# Substitutions in a minibinder against Treponema Rex

The target is the redox-sensing transcriptional repressor Rex from Treponema, possibly just one domain of it: MKKIPEPTRRRLIQVFQFLSGWKKSRITSADISAFLGCKDSLVRRDFSFAGCAPGVSNGYDVESLKNVLASVCGVCPADGNARKKCCIVGLGRLGAALLDDSFFEESGFSVEAGFDSSVNRLEIMRSTFELYPASRIETVVPQRKIEYALLCCAEKEVPLMTERLVRAGVRGIVNYTRAVLNVPASVRVENCSPVTALMNVQG

The starting design is an 82-residue minibinder: SSSIPELNQPMTEEERQEAIRLARQVIAQAEAAGIPEDDDALRYARFALARLERGPFTKRLLHNVRDIYRDMQARIRAAARR

Co-folded model of the target and the binder:
Amino acid sequence: MKKIPEPTRRRLIQVFQFLSGWKKSRITSADISAFLGCKDSLVRRDFSFAGCAPGVSNGYDVESLKNVLASVCGVCPADGNARKKCCIVGLGRLGAALLDDSFFEESGFSVEAGFDSSVNRLEIMRSTFELYPASRIETVVPQRKIEYALLCCAEKEVPLMTERLVRAGVRGIVNYTRAVLNVPASVRVENCSPVTALMNVQG
Amino acid sequence: SSSIPELNQPMTEEERQEAIRLARQVIAQAEAAGIPEDDDALRYARFALARLERGPFTKRLLHNVRDIYRDMQARIRAAARR
Repeated sequence: MKKIPEPTRRRLIQVFQFLSGWKKSRITSADISAFLGCKDSLVRRDFSFAGCAPGVSNGYDVESLKNVLASVCGVCPADGNARKKCCIVGLGRLGAALLDDSFFEESGFSVEAGFDSSVNRLEIMRSTFELYPASRIETVVPQRKIEYALLCCAEKEVPLMTERLVRAGVRGIVNYTRAVLNVPASVRVENCSPVTALMNVQG
Repeated sequence: SSSIPELNQPMTEEERQEAIRLARQVIAQAEAAGIPEDDDALRYARFALARLERGPFTKRLLHNVRDIYRDMQARIRAAARR
């Protein structure tokens, strides 16, 4: 599979989610471009990067598209049942909500650890995976082969937690805080703060 | 979701005393080695010690204090080799 440009990958993930609600057995590039708000030619180019079979006069087979796009989204990893491992850093109200195991069911991801600086939060939180003091990130993350982190800590803690996660070898961080992360180019960051998302959506 | 079975159980009095002893050792050794006051592991040990005087606790606290103790020992040994 060719290396997929980041904008193309983002659109392909949106299409995958869109197809889950599509009722017909076929879908046209025009239907998809209308959903995405982009040109038909861009959709066809995106599908070429993903290795989708070219459409015919009545569009694309939805089941075939779903199967190809599932691989792009990491839902059906090429090596079978290997799920990509992640951790949650910061177990305040937002991080604690993410401890619900059902949140990640059938997602291609598994949460292997949670980290927090508070004795009290570590005492009262319940999960199916182990929870650790935040000072243990650099030991636990490589030990458990964790590749991704969901960052939900207080903004004042972000520089320290980010530094620890980078040193521990994570490949990507999903940043729920408003802080700007300082990471090497090799570490991918998805910024998901609700405030930032509201700024983006207000148009 | 299921809880981690044994770690969610209350600690025994013997385990509480062990956690107190280890937390005190982390603090003493970190102070002697010049570990900064804002260090996460040192702060965790101090807070854990204060909390061990006041209420029922799970075996998780002892487990975490044991881990922090081992980590602090390794950090101090690594610093001494330099």

The site on Rex centers on residues 117 to 139. V119, L122 and P133 offer a nonpolar surface, with the polar N120 and acidic E123 nearby. A loop carries R126, F129 and E130 into a short strand beginning at L131, and R136 and the later R164 add positive charge. The binder meets this surface with helices 1, 3 and 4 and the loop leading into helix 4.

All structures and binding effects described here are computed, and none is measured. Each mutant is compared with the parent sequence, meaning the best design up to that point, and every substitution is in the binder.

1. What does I4L+I68S do to the starting design? It is predicted to impair binding severely. In the parent sequence, I4 in helix 1 rests against the target's F129 and E130, while I68 in helix 4 covers the target's P133. The mutant cannot be placed reliably on Rex, so its contacts are unknown. Leucine changes the shape of one side chain and serine removes most of the other's nonpolar surface, and either could be responsible.

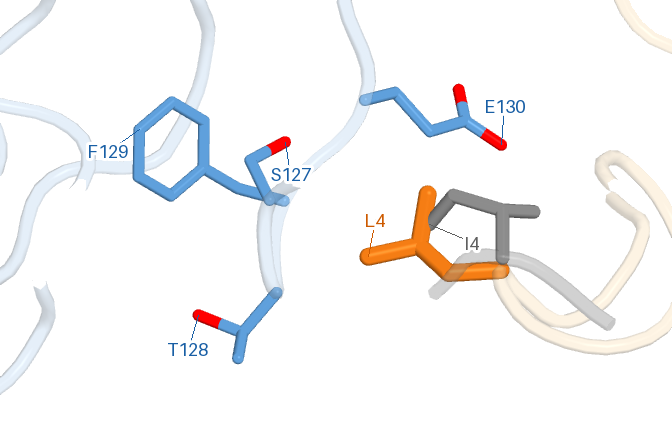
I4L beside target residues S127 to E130, with the old side chain in gray, the new one in orange and the target's residues in blue. Each close-up shows one of several predicted models, with close polar atoms joined by dashes; a bond that most other predictions lack is treated as absent in the text.

2. How does I4L+R75E fare? It ranks far worse than the parent sequence, again without a dependable bound structure. The binder's R75, in helix 4, has no lasting contact with Rex, so suspicion falls on the shared I4L and its fit against the target's F129 and E130. Still, reversing a charge can affect the binder's own helix, and I4L is never tested alone.

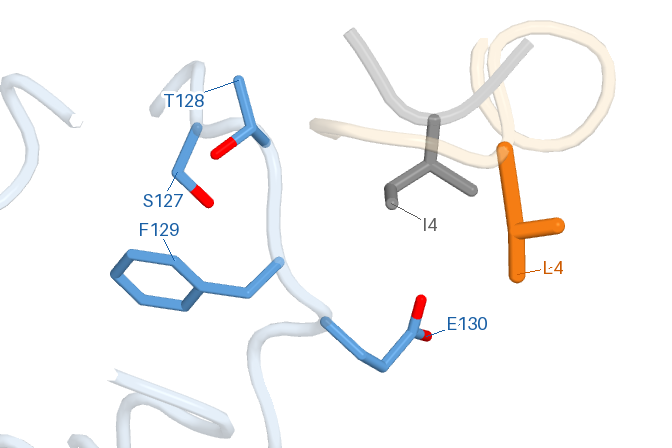
I4L with the target's S127, T128, F129 and E130.

3. What happens with Y44V, in helix 3? Computed binding goes down sharply. The binder's Y44 lies across V119, L122 and P133 of Rex, and with valine there the model finds no convincing way to seat the binder. A short, branched side chain probably cannot span the nonpolar patch that the aromatic ring covers.

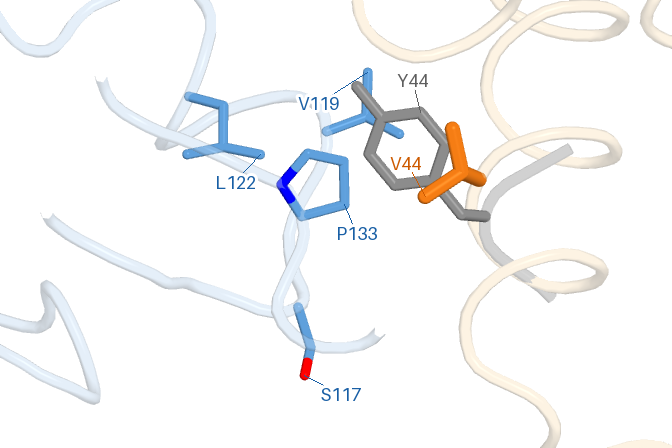
Y44V laid onto the parent sequence's pose, with the target's S117, V119, L122 and P133.

4. What comes of introducing methionines with S2M+R51M? The pair is predicted to improve binding. In helix 3, R51 only grazes the target's N120, whereas M51 settles against both V119 and N120. Position 2, near the binder's N terminus, has no stable contact before or after. Elsewhere, the binder's T58 now packs against the target's E123, and its R60 sits near the similarly charged R126 of Rex. The new packing at position 51 is a plausible cause, though the substitutions are not tested separately. Both are carried forward.

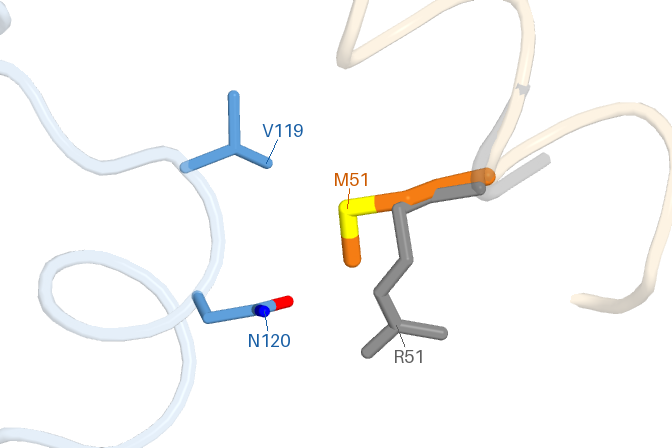
R51M next to V119 and N120 of the target.

5. How does the complex respond to F57G, in the loop before helix 4? This substitution is predicted to stabilize it. F57 leans on the target's E123, which glycine hardly reaches, and the binder's L61 trades a backbone hydrogen bond to E123 for packing against it. A phenyl ring is a poor partner for a carboxylate, and glycine may also let the loop settle more comfortably. F57G joins the parent sequence.

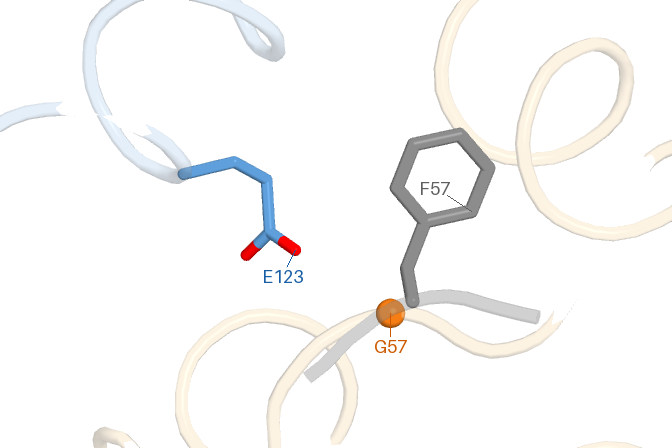
F57G and the target's E123.

6. What is the effect of Y44L? The mutant ranks far worse. Tyrosine's contacts with the target's V119, L122 and P133 give way to a complex too uncertain to interpret. Leucine is longer than valine and well suited to a helix, so the result suggests that this patch calls for the breadth of a ring as well as nonpolar character.

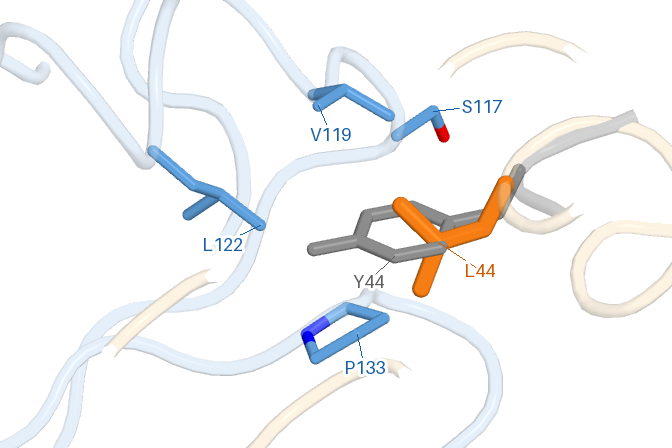
Y44L superimposed on the parent sequence's pose, among target residues S117, V119, L122 and P133.

7. Does L7M, in helix 1, change anything? Computed binding stays about level. In the parent sequence L7 touches the target's E130, while methionine makes no persistent contact with Rex. Packing a leucine against this charged residue apparently contributes little. The parent sequence keeps L7.

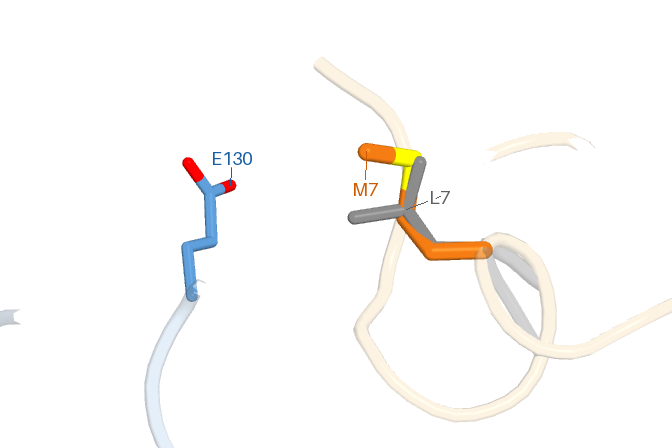
L7M near E130 of the target.

8. What follows from D67G, in helix 4? Computed binding goes up. D67 packs against the target's R136 and forms a salt bridge with it, whereas G67 hydrogen-bonds to that arginine through its backbone. Hydrogen bonds also appear from the binder's N64 to the backbone of the target's L131, and from the binder's D71 to the target's T139. Glycine usually costs a helix some stability, but removing the side chain may let this one sit closer to Rex. D67G is carried forward.

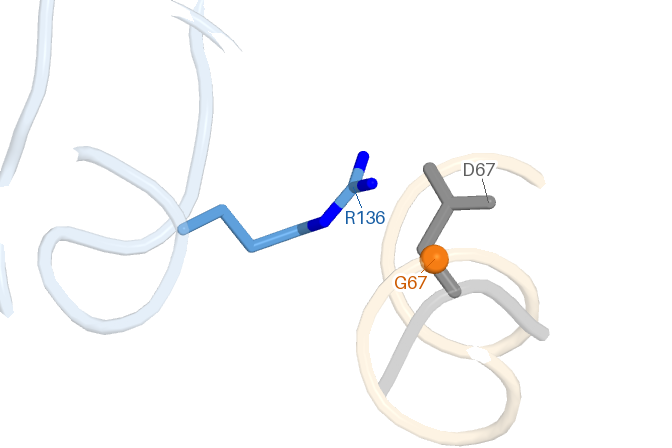
D67G alongside the target's R136.

9. How does Y44L behave now that the parent sequence contains G67? It is predicted to impair binding, though less drastically than in mutant 6. This time the complex can be interpreted: L44 still reaches the target's V119 and P133 but misses L122, and the binder's G67 loses its hydrogen bond to the target's R136. This supports the idea that a smaller side chain covers the patch incompletely, and Y44 stays.

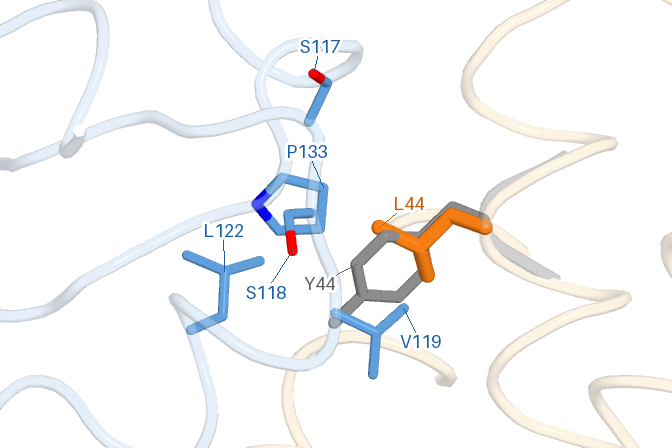
Y44L with target residues S117, S118, V119, L122 and P133.

10. What does N64L do in helix 4? It is predicted to destabilize the complex greatly. Leucine keeps asparagine's contact with the target's P133 and adds L122, but its side chain cannot hydrogen-bond to the backbone of L131. Other contacts shift too. The binder's D40 and M51 gain packing against the target's R164 and E123, respectively, while its I4 and L7 lose F129 and E130 of Rex, and G67 loses its bond to the target's R136. The added packing does not seem to replace a hydrogen bond that may hold the binder in position.

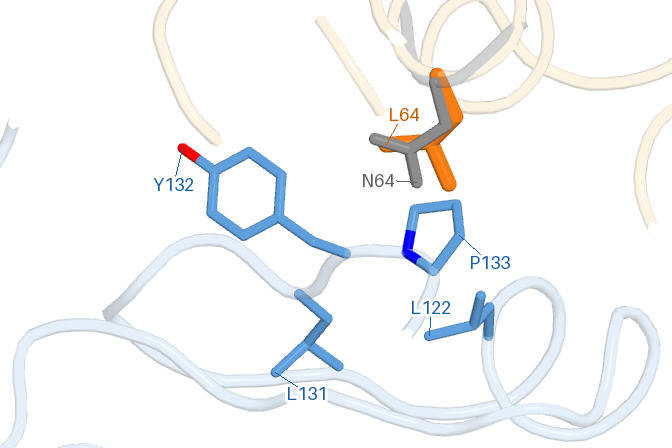
N64L beside the target's L122, L131, Y132 and P133.

11. Where does P5E, in helix 1, leave the design? It ranks about the same as the parent sequence. Neither proline nor glutamate makes a sustained contact with Rex, which may be why such a change in charge and backbone flexibility is tolerated. P5 is retained.

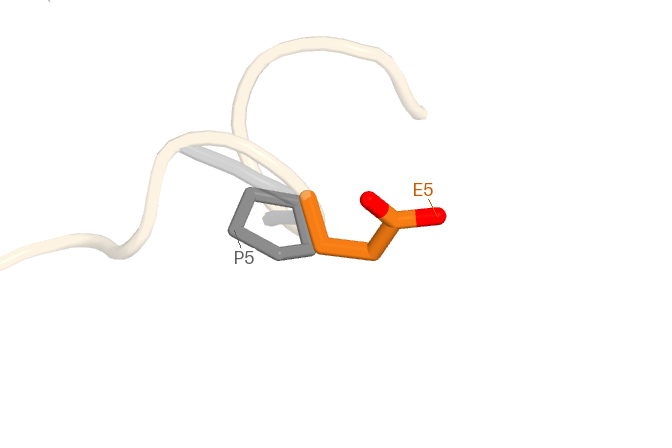
P5E, with no target residue close enough to be drawn.

12. What happens when helix 4 takes L61Y? Computed binding drops steeply. Both side chains lie against the target's E123, so the contact differences are elsewhere. The binder's H63 gains a hydrogen bond to the target's E130, but its M51 comes off the target's V119, and its N64 and G67 lose their hydrogen bonds to L131 and R136 of Rex. The bulkier ring may push helix 4 out of position, and the parent sequence keeps L61.

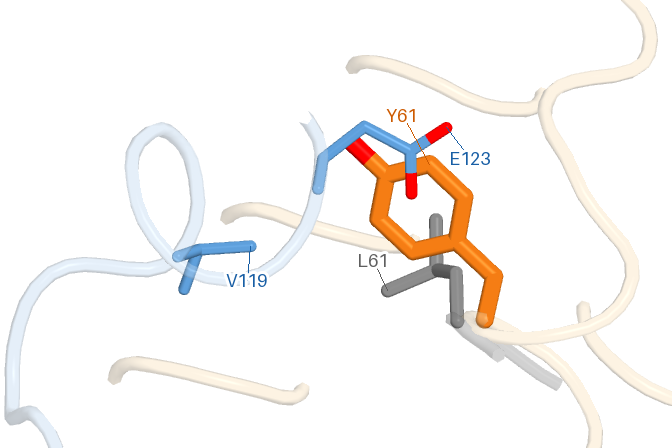
L61Y with V119 and E123 of the target.

13. How does M51L compare with the parent sequence? Predicted binding is essentially unchanged. Methionine rests on the target's V119, while leucine only brushes V119, N120 and E123. Close packing from this part of helix 3 therefore looks dispensable, although leucine offers no advantage and M51 stays.

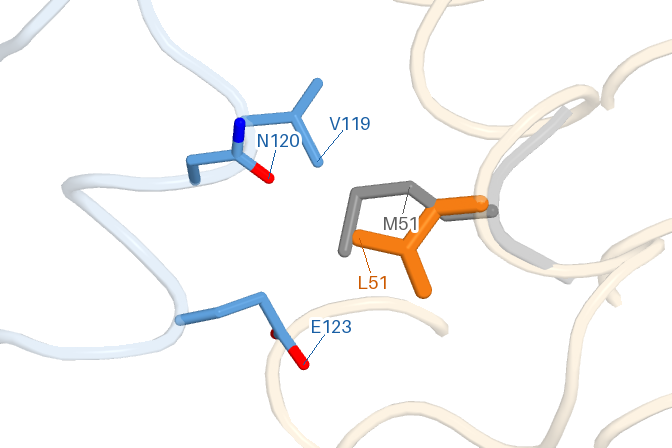
M51L near the target's V119, N120 and E123.

14. What is the result of Y44A+G67R? The pair is predicted to destabilize the complex severely, and no trustworthy bound arrangement emerges. Alanine removes the ring that covers the target's V119, L122 and P133. Arginine puts a long, positive side chain where glycine's backbone bonds to the target's R136, itself positive. The other substitutions at position 44 make Y44A a likely contributor, but the effects cannot be separated here.

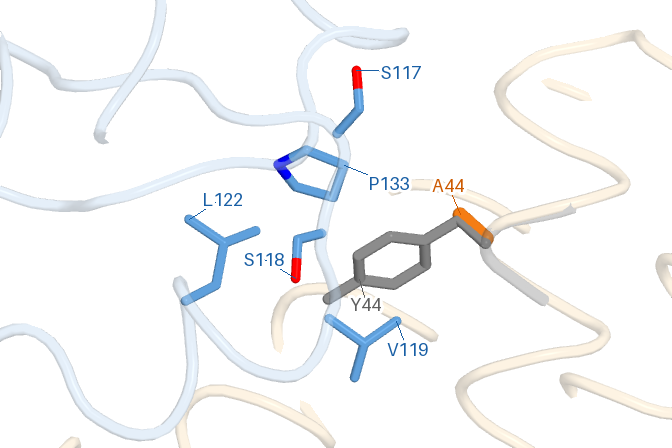
Y44A laid onto the parent sequence's pose, with the target's S117, S118, V119, L122 and P133.

15. How does the design fare with N64I? It ranks far worse, and its placement on Rex is too uncertain to show new contacts. Asparagine packs against the target's P133 and hydrogen-bonds to the backbone of L131. Isoleucine, like leucine in mutant 10, lacks the amide for that bond, which points to a need for polar chemistry at position 64.

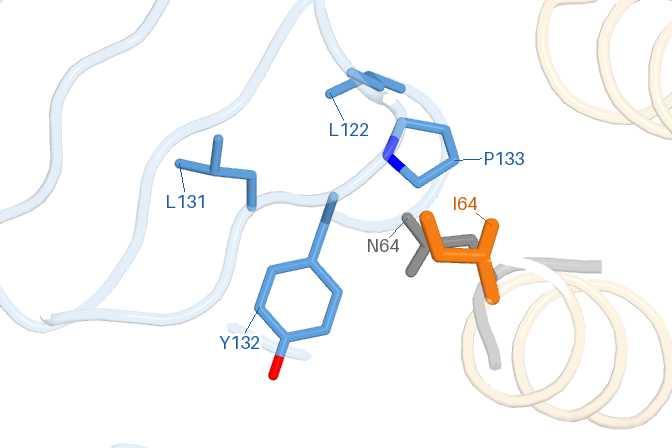
N64I among target residues L122, L131, Y132 and P133.

16. What does shortening a side chain with M51A do? Computed binding holds roughly steady. Alanine gives up methionine's contact with the target's V119, while the binder's H63 gains a hydrogen bond to the target's E130. That bond might compensate, but taken with M51L the result suggests that methionine's packing matters little. The gain in mutant 4 could thus owe more to removing arginine, though S2M remains untested alone. The parent sequence is unchanged.

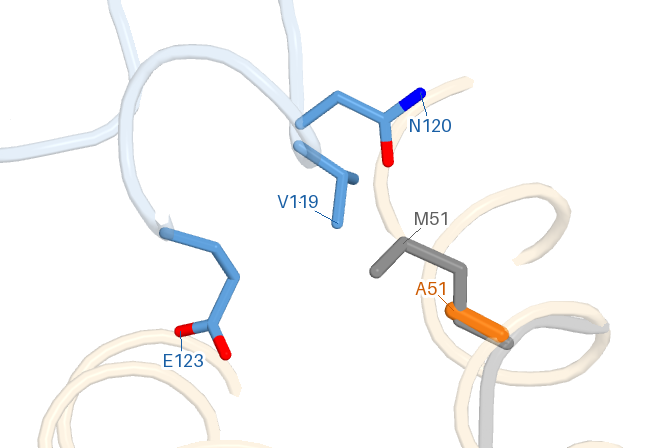
M51A with the target's V119, N120 and E123.

17. What about M51V+D71E? This combination is predicted to impair binding and is not kept. Valine only skims the target's V119 and N120. In helix 4, E71 preserves aspartate's salt bridge to the target's R136 and hydrogen bond to T139, and adds packing against R136, but the binder's G67 loses its bond to that arginine. The longer glutamate may displace R136, or the branched valine may suit helix 3 poorly. The contacts do not settle which matters.

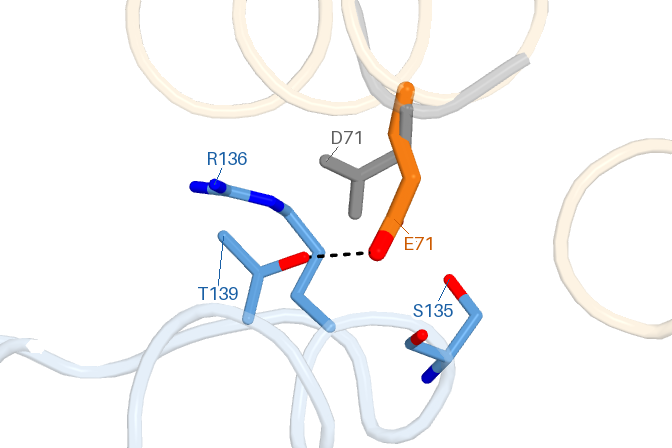
D71E beside S135, R136 and T139 of the target.

The best design overall is mutant 8, which carries S2M+R51M+F57G+D67G. It ranks far better than the starting design, and its interface is predicted with confidence.

Its sequence is: SMSIPELNQPMTEEERQEAIRLARQVIAQAEAAGIPEDDDALRYARFALAMLERGPGTKRLLHNVRGIYRDMQARIRAAARR

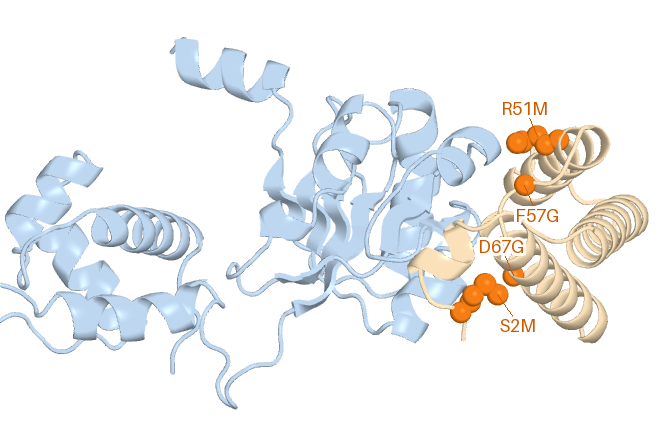
The whole final complex, with the target in pale blue, the binder in pale orange and the side chains that differ from the start as orange spheres.

Against this face of Rex, the predictions favor a broad aromatic side chain at binder position 44, where tyrosine covers the target's V119, L122 and P133. They also favor a small polar side chain at 64, where asparagine bonds to the backbone of the target's L131. Leucine is preferred to tyrosine at 61, against the target's E123. The binder's I4 and I68 look worth keeping for their packing, as does D71 for its bonds to the target's R136 and T139, though the evidence for each comes only from paired substitutions.

Elsewhere, the predictions favor less side chain. Glycine ranks above phenylalanine at binder position 57 and above aspartate at 67, even at the cost of a salt bridge. Position 51 accepts methionine, leucine or alanine, and positions 5 and 7 tolerate the substitutions tried. The changes to avoid are smaller aliphatic residues at 44, nonpolar replacements at 64 and extra bulk at 61, along with anything that disturbs the modelled hydrogen bonds from helix 4 to the target's L131 and R136.